Mutations in a nanobody modelled against a PIN domain protein

The binder, a nanobody, covered a largely helical surface of a PIN domain-containing protein from Hyphomicrobiales. The patch combined hydrophobic side chains, acidic residues and exposed backbone in the adjoining loops. All structures and binding effects described here came from computation, and none was measured. Numbering ran sequentially along each chain, without an antibody numbering scheme.

Target sequence: MRLLLDTHVAIWTLTAPSRVAPHVFESIGDADNTVLVSAVAVWEIAIKHRLGRPDGPPFSGNEAIGHFQTAGFSLLDVTAGHAAMVERLPPIHADPFDRLMLAQAIMENLQLVTYDRHLARYDVALLTWS

Starting binder sequence: QVQLQESGGGLVQAGGSLRLSCATSTHISRLYVMAWFRQAPGKEREFVAVLLWRNDRTDYANSVKNRFTISRDNAKNTVYLQMNSLKPEDTAVYYCAARRSFLMSKDPEDYDNWGQGTQVTVSS

Modelled complex:
Amino acid sequence: MRLLLDTHVAIWTLTAPSRVAPHVFESIGDADNTVLVSAVAVWEIAIKHRLGRPDGPPFSGNEAIGHFQTAGFSLLDVTAGHAAMVERLPPIHADPFDRLMLAQAIMENLQLVTYDRHLARYDVALLTWS
Amino acid sequence: QVQLQESGGGLVQAGGSLRLSCATSTHISRLYVMAWFRQAPGKEREFVAVLLWRNDRTDYANSVKNRFTISRDNAKNTVYLQMNSLKPEDTAVYYCAARRSFLMSKDPEDYDNWGQGTQVTVSS
């Protein structure tokens, strides 16, 4: 399988693995699966880390890149096509980070790994445990 | 939970070598970070080495870099610490630690599975 981690899942697999259900965490660690983290997730981390909130990411965007690469996750670039696809998503919610990662998952035939079961309203393959 | 059992400690002269072993109670998992820590009398537990099982990425404390090597054997469900060029300052109880994670950490508070420890004594 080809898995795209949303921002929360990408952070939790590194810092709070107990928040990821065992069967999901095992899928992320399966050698037969390709695990991707979007540049959108890195962008969200950089923004939230700079804000400095107590519940924000515990590392910078650059540190996150290093951690994901050390874990053996592949980074997924954002293309103009990904950005344009966002316009075609149904107007279910407003989070621009989620919507761009959804567009990437649809266009690249990736299974989006998320805790937010409400993303099932989109026509996207999900791996969730909520 | 993973149960961990260290072995291979003992008394060795300065300049000597020892190999510590950390046997795990269950099948090795690409989901684990494995580490060695040590604690000398009157000191806090300090980081020695860490290995990410998934891809064999490693890191070391500066004080042991180029002298110690962490490795694993999947068939034996065992992590090793090869300690070369030992110094009296390396005298400590050595602990194996594990955490289900993809993030290597030097902080003992990030680890929730610990062995009982094995004594290493380096004499001059």

The starting design served as the first running best, and each variant was built on the running best and compared with it.

The R30M/L103D variant was predicted to lose much of its affinity. Binder Arg30, in CDR1, had formed a salt bridge with target Asp30, while Leu103, in CDR3, had rested against target Leu14 and His67. The variant could not be placed reliably on the target. Removing a charge pair and putting a carboxylate beside a leucine were both plausible costs, but their effects could not be separated.

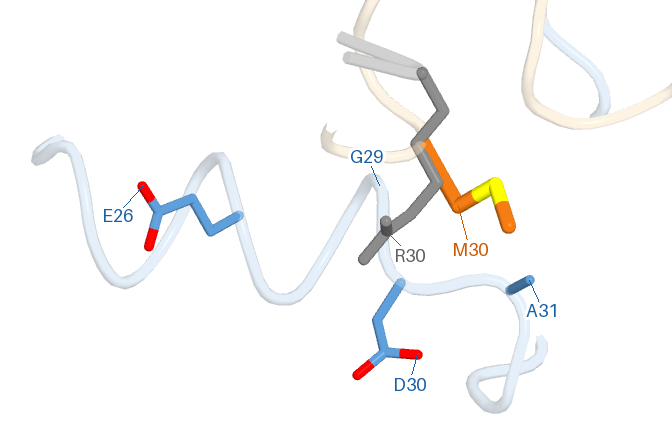
R30M is shown near target Glu26 and Asp30, with the old side chain gray, the new one orange and target residues blue, as in every close-up. The close-ups each come from a single predicted structure, whose polar contacts are dashed; the text goes by what most predictions agree on, which may be fewer bonds.

Bearing R100L/F102L in CDR3, the binder was predicted to bind less strongly. Arg100 had lain against target Phe25, and Phe102 had occupied a mostly hydrophobic pocket formed by target Thr13, Phe25, Ile28, Gly29, Ala71 and Phe73. No dependable binding geometry emerged, and either leucine might have weakened the packing around target Phe25.

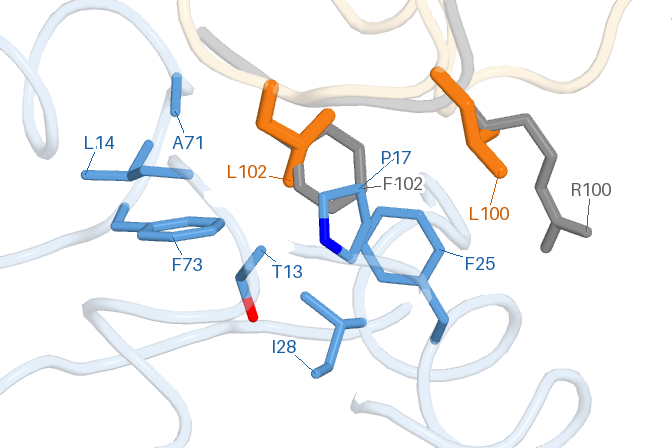
R100L/F102L is shown with target Thr13, Phe25, Ile28 and Phe73.

With the running best as the baseline, F102L alone sharply lowered predicted affinity. The model again failed to settle on a complex. Leucine preserved hydrophobic character, so the loss suggested that the pocket needed the size or flat face of the phenyl ring. Why the double mutant had suffered less remained unexplained.

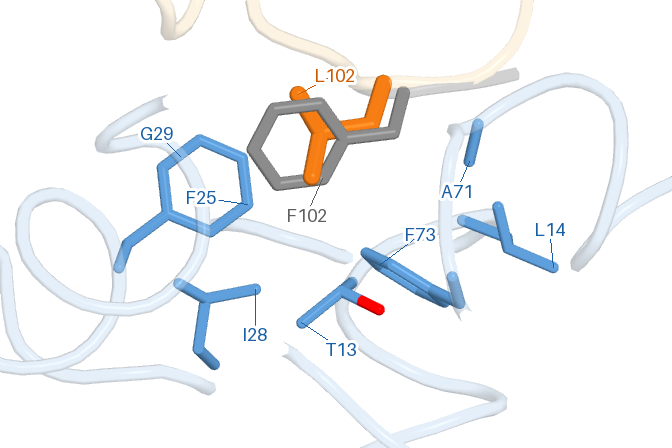
F102L is shown among target Thr13, Phe25, Ile28 and Phe73.

The computed binding call for F102Y was a loss. Tyrosine retained the ring that had packed against target Phe25, Ile28 and Phe73, yet the variant's position on the target was uncertain. The added hydroxyl may have been too bulky or too polar for the pocket.

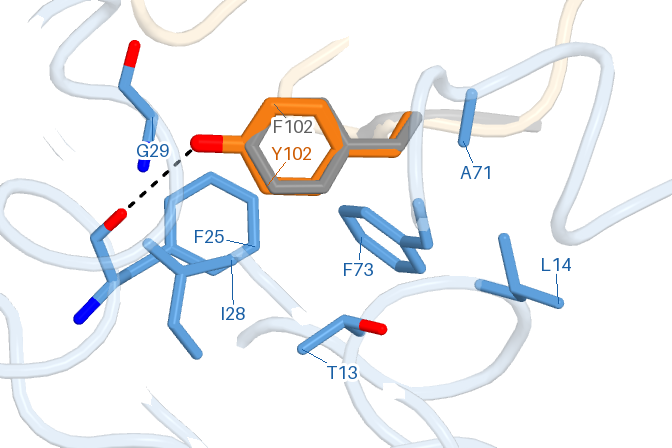
F102Y is shown among target Phe25, Ile28, Ala71 and Phe73.

R99L was predicted to be a heavy loser for binding the target. Arg99, in CDR3, had only grazed target Leu14, and the leucine variant gave no trustworthy complex. So marginal a contact did not account for the size of the loss.

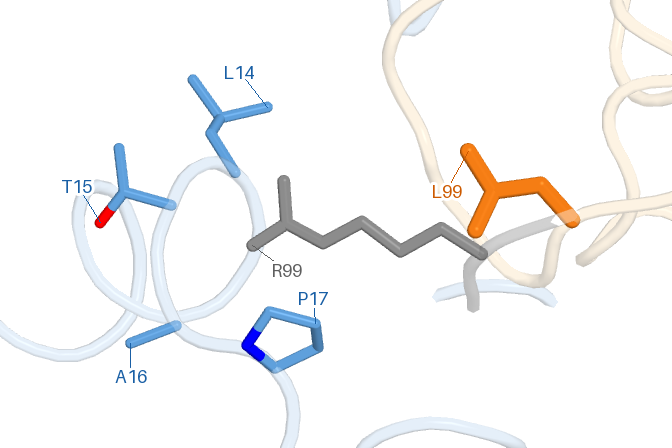
R99L is shown near target Leu14, Thr15, Ala16 and Pro17.

The R54H/R57Y/R100V variant lost affinity in the prediction. In CDR2, Arg54 had hydrogen-bonded to the backbone of target Ala71 and Arg57 had packed against target Thr70, while Arg100 had met target Phe25. The binding mode became unresolved. Histidine may have been too short to reach the backbone, although three arginines were removed together and none could be singled out.

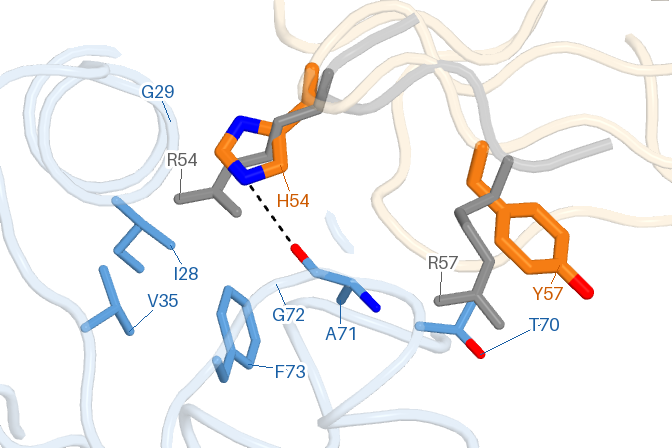
R54H and R57Y are shown with target Thr70, Ala71 and Gly72.

Carrying R30L, the binder was expected to bind far less strongly. Leucine could not reproduce the salt bridge to target Asp30, and no reliable complex was obtained. This single mutation pointed to a need for positive charge opposite the acidic edge of the site.

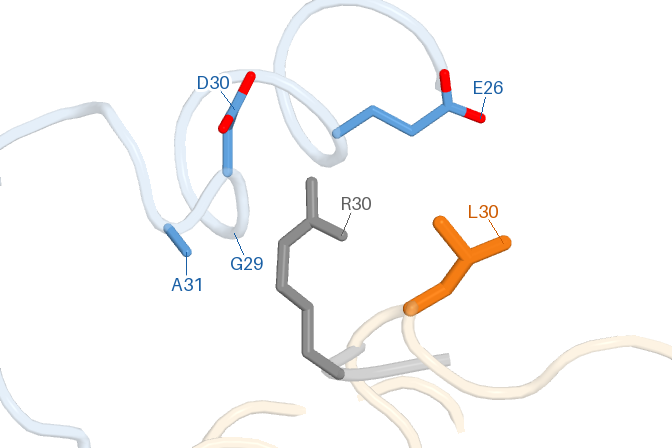
R30L, laid onto the earlier design's pose, is shown near target Glu26 and Asp30.

Relative to the running best, R30D/R100D/S101T lowered predicted affinity. The mutations affected the salt bridge to target Asp30, the packing on target Phe25 and a hydrogen bond from Ser101 to the backbone of target Leu14. The variant's placement was ambiguous. Two new carboxylates near an acidic surface could have been repelled, though their individual effects were unknown.

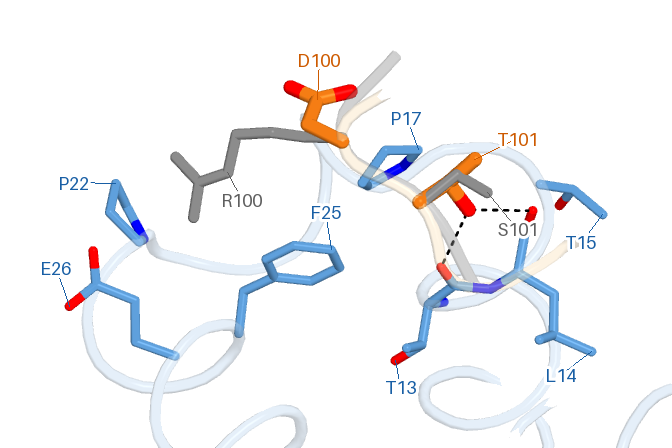
R100D and S101T are shown with target Leu14, Phe25 and Glu26.

The computed call for L31I/Y32Q, in CDR1, was a large gain. Leu31 had packed against target Phe25, Glu26 and Gly29, whereas Ile31 only brushed Phe25. Gln32 packed on that same ring, although Tyr32 had made no lasting contact. Binder Arg30 now formed its salt bridge with target Glu26, and Ser101 added a hydrogen bond to the backbone of target Thr13. The pair appeared to seat the loops more favorably, but neither mutation was tested alone. This variant became the running best.

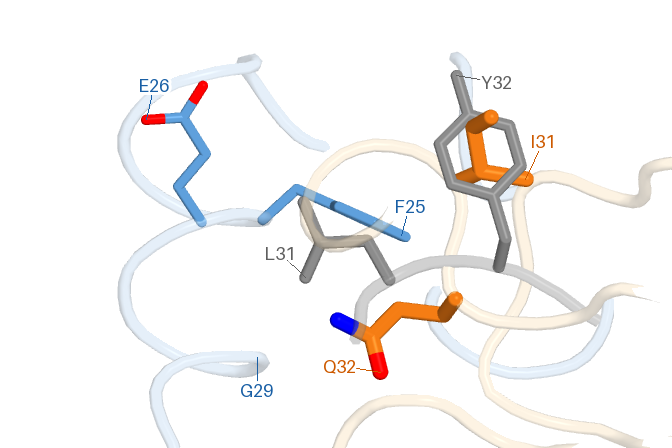
L31I/Y32Q is shown with target Phe25, Glu26 and Gly29.

R30H/R99V/F102Q was modelled as a heavy loser for binding. Arg30 had paired with target Glu26, Arg99 had skimmed target Leu14, and Phe102 had filled its pocket while sharing a backbone-to-backbone hydrogen bond with target Thr13. No clear binding mode remained. A mostly neutral histidine facing the acid and a polar glutamine in the pocket were both likely liabilities.

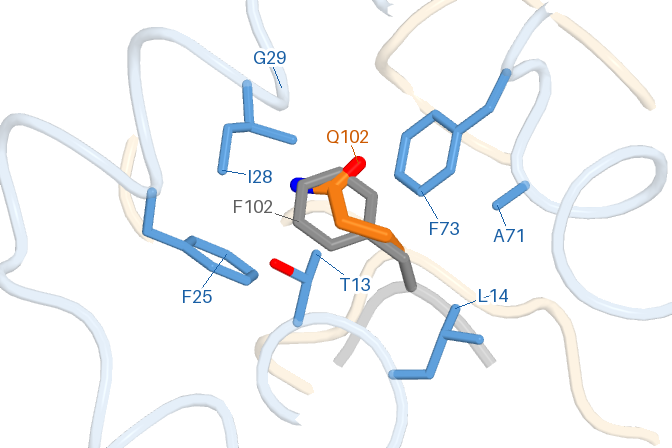
F102Q is shown among target Thr13, Phe25, Ile28 and Phe73.

The R99V/S101M/L103R variant gained predicted affinity. Val99 made no persistent contact, and Met101 exchanged the serine's hydrogen bonds to the backbone of target Thr13 and Leu14 for packing on target Pro17. Arg103 kept the leucine's contacts with target Leu14 and His67 and added a hydrogen bond to the Leu14 backbone, while Arg54 lost a contact with target Val35. The long arginine side chain plausibly supplied both packing and a donor group. All three mutations entered the running best, showing also that Arg99 was replaceable in this setting.

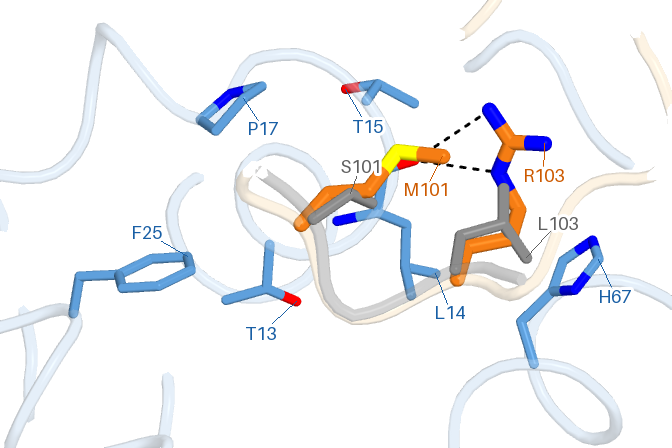
S101M and L103R are shown with target Leu14, Pro17 and His67.

With M101T/F102M, the binder was predicted to bind less strongly. Thr101 gave up packing on target Pro17 and restored the hydrogen bonds to the backbone of target Thr13 and Leu14. Met102 touched the same pocket residues as phenylalanine. Elsewhere, Gln32 gained a hydrogen bond to the backbone of target Gly29, and Arg54 regained contact with target Val35. These additions did not compensate, perhaps because flexible methionine filled the pocket less well than a rigid ring, though Thr101 may have contributed.

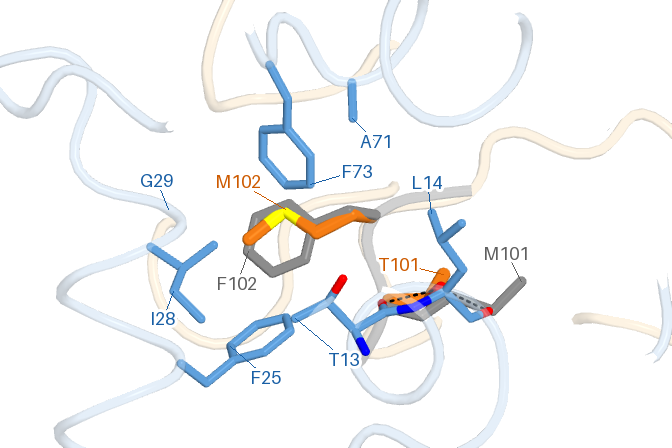
M101T/F102M is shown with target Thr13, Leu14, Phe25 and Phe73.

Against the running best, F102A greatly lowered computed affinity. The variant had no well-defined position on the target. A methyl group would have left the space between target Thr13, Phe25, Ile28 and Phe73 largely empty, consistent with the ring acting as an anchor.

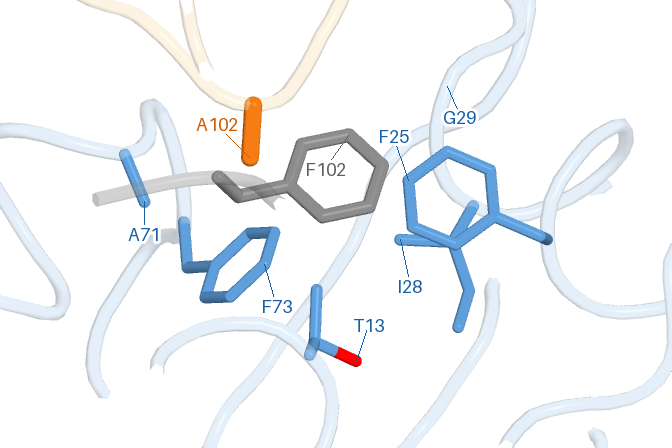
F102A is shown among target Thr13, Phe25, Ile28 and Phe73.

The predicted binding call for W53Y, in CDR2, was a gain. Trp53 had made only glancing contact with target Gly29, and Tyr53 had no consistent partner on the target. Binder Met101 shifted from target Pro17 onto Thr15 and Ala16. The benefit was therefore probably indirect, with the smaller ring perhaps letting the loops settle differently. The mutation was carried into the running best.

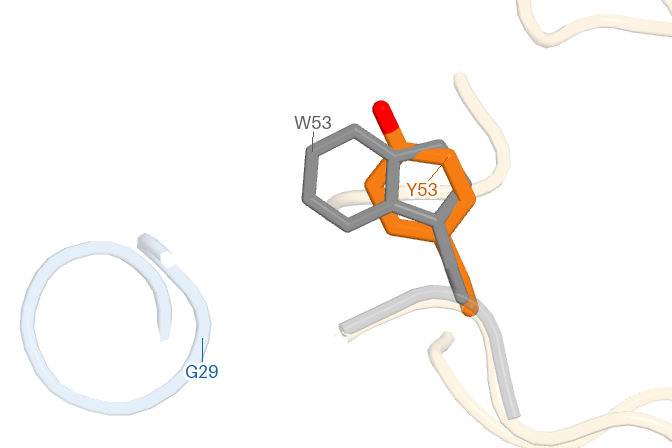
W53Y is shown near target Gly29.

R54Y/M101V was predicted to be a major loser for binding. By this stage, Arg54 hydrogen-bonded to the backbone of target Ile28, Asn33, Ala71 and Gly72 and packed on target Gly29 and Phe73. Met101 lay along target Leu14, Thr15 and Ala16. The variant could not be positioned with any certainty. Tyrosine lacked the multiple donors of a guanidinium group and valine lacked methionine's reach, so either could have been responsible.

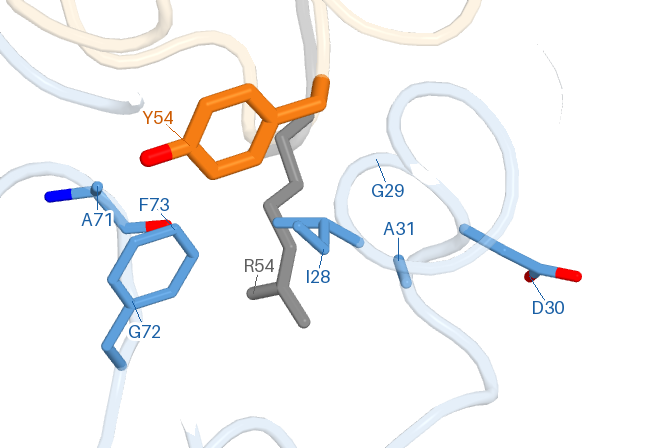
R54Y, laid onto the earlier design's pose, is shown with target Ile28, Ala71 and Gly72.

The R54L/F102R/R103K variant showed a large loss of modelled affinity. Its interface was unresolved. Leucine could not sustain the hydrogen bonds of Arg54, and Arg102 brought charge to the hydrophobic pocket. Lysine stayed positive but may not have matched the bond from Arg103 to the backbone of target Leu14. The loss could not be apportioned among them.

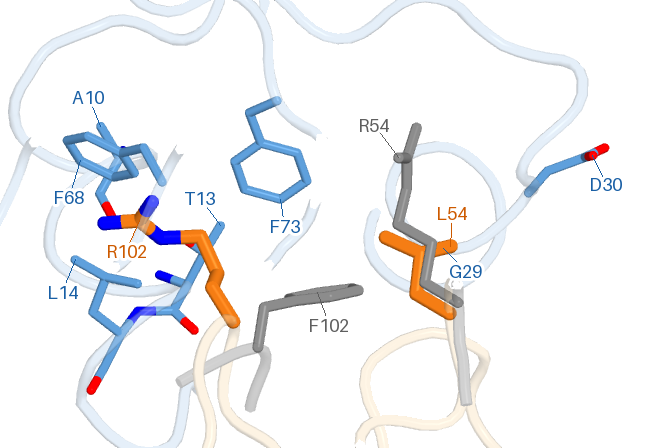
R54L and F102R, laid onto the earlier design's pose, are shown with target Thr13, Gly29 and Phe73.

Bearing the reversion R103L, the binder was expected to bind much less strongly. Leucine still packed on target Leu14 and His67 but lost the hydrogen bond to the Leu14 backbone. Binder Arg54 also lost its bond to target Ala71, and Met101 slipped from target Leu14 and Thr15 toward Pro17. This comparison isolated the value of Arg103 and suggested that its hydrogen bond helped hold the wider interface in register.

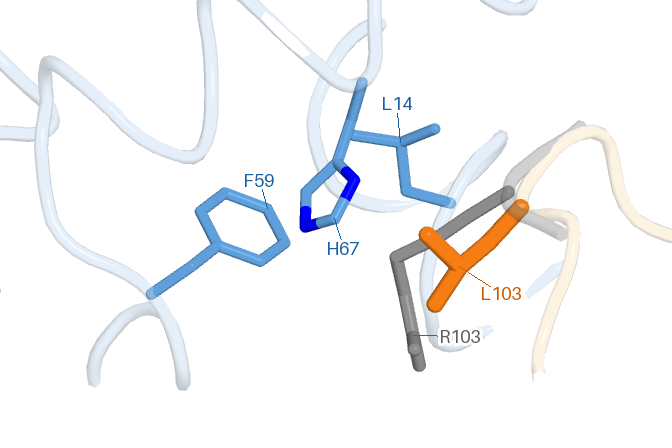
R103L is shown with target Leu14, Phe59 and His67.

Compared with the running best, R57L lowered predicted affinity. Leu57 packed on target Thr70 as arginine had, but Arg54 lost its bond to the backbone of target Ala71 and Met101 lost contact with target Ala16. The local contact did not explain the loss, which may have reflected a small shift of the binder.

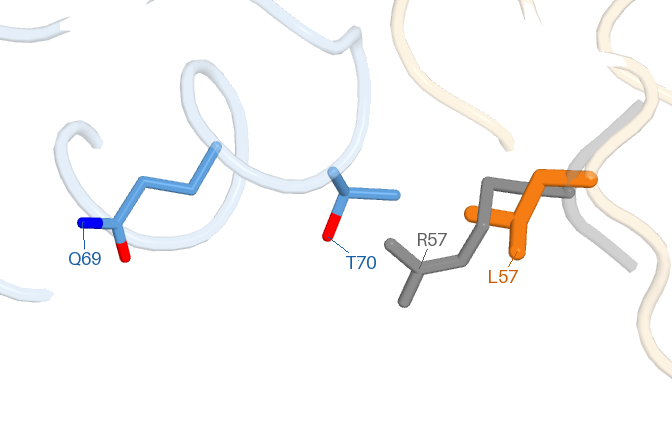
R57L is shown with target Gln69 and Thr70.

The best design overall carried L31I/Y32Q/W53Y/R99V/S101M/L103R. It was predicted to bind far more strongly than the starting design, and its interface was modelled with confidence.

Final binder sequence: QVQLQESGGGLVQAGGSLRLSCATSTHISRIQVMAWFRQAPGKEREFVAVLLYRNDRTDYANSVKNRFTISRDNAKNTVYLQMNSLKPEDTAVYYCAAVRMFRMSKDPEDYDNWGQGTQVTVSS

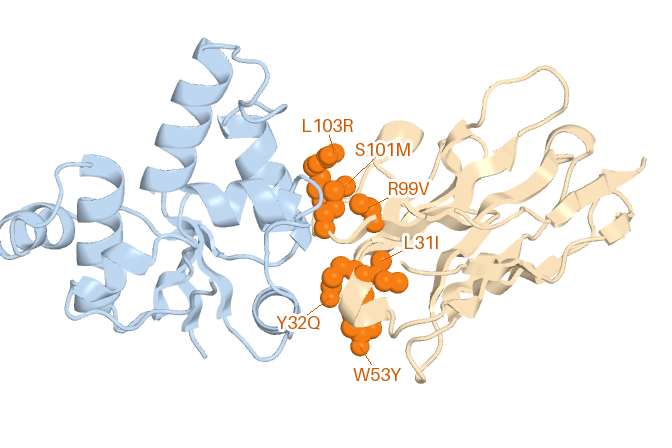
The final complex is shown with the target pale blue, the binder pale orange and the side chains that differ from the start as orange spheres.

Overall, the predictions favored a hydrophobic anchor flanked by long hydrogen-bond donors. Binder position 102 needed phenylalanine in the pocket lined by target Thr13, Phe25, Ile28, Gly29 and Phe73. Arginine was preferred at position 103 for the backbone of target Leu14, at position 30 opposite target Glu26 or Asp30, and at position 57 beside target Thr70. Arg54 also appeared well suited to the exposed target backbone, although it was never replaced alone.

The predictions further favored Ile31 and Gln32 as a pair near target Phe25, and tyrosine over tryptophan at position 53. Met101 along target Leu14 to Ala16 and Arg100 against target Phe25 were supported only by combined mutations. The changes to avoid were smaller, polar or charged replacements for Phe102, acidic residues facing the acidic edge, and leucine in place of arginine at positions 30, 57 or 103, even where it preserved the local packing.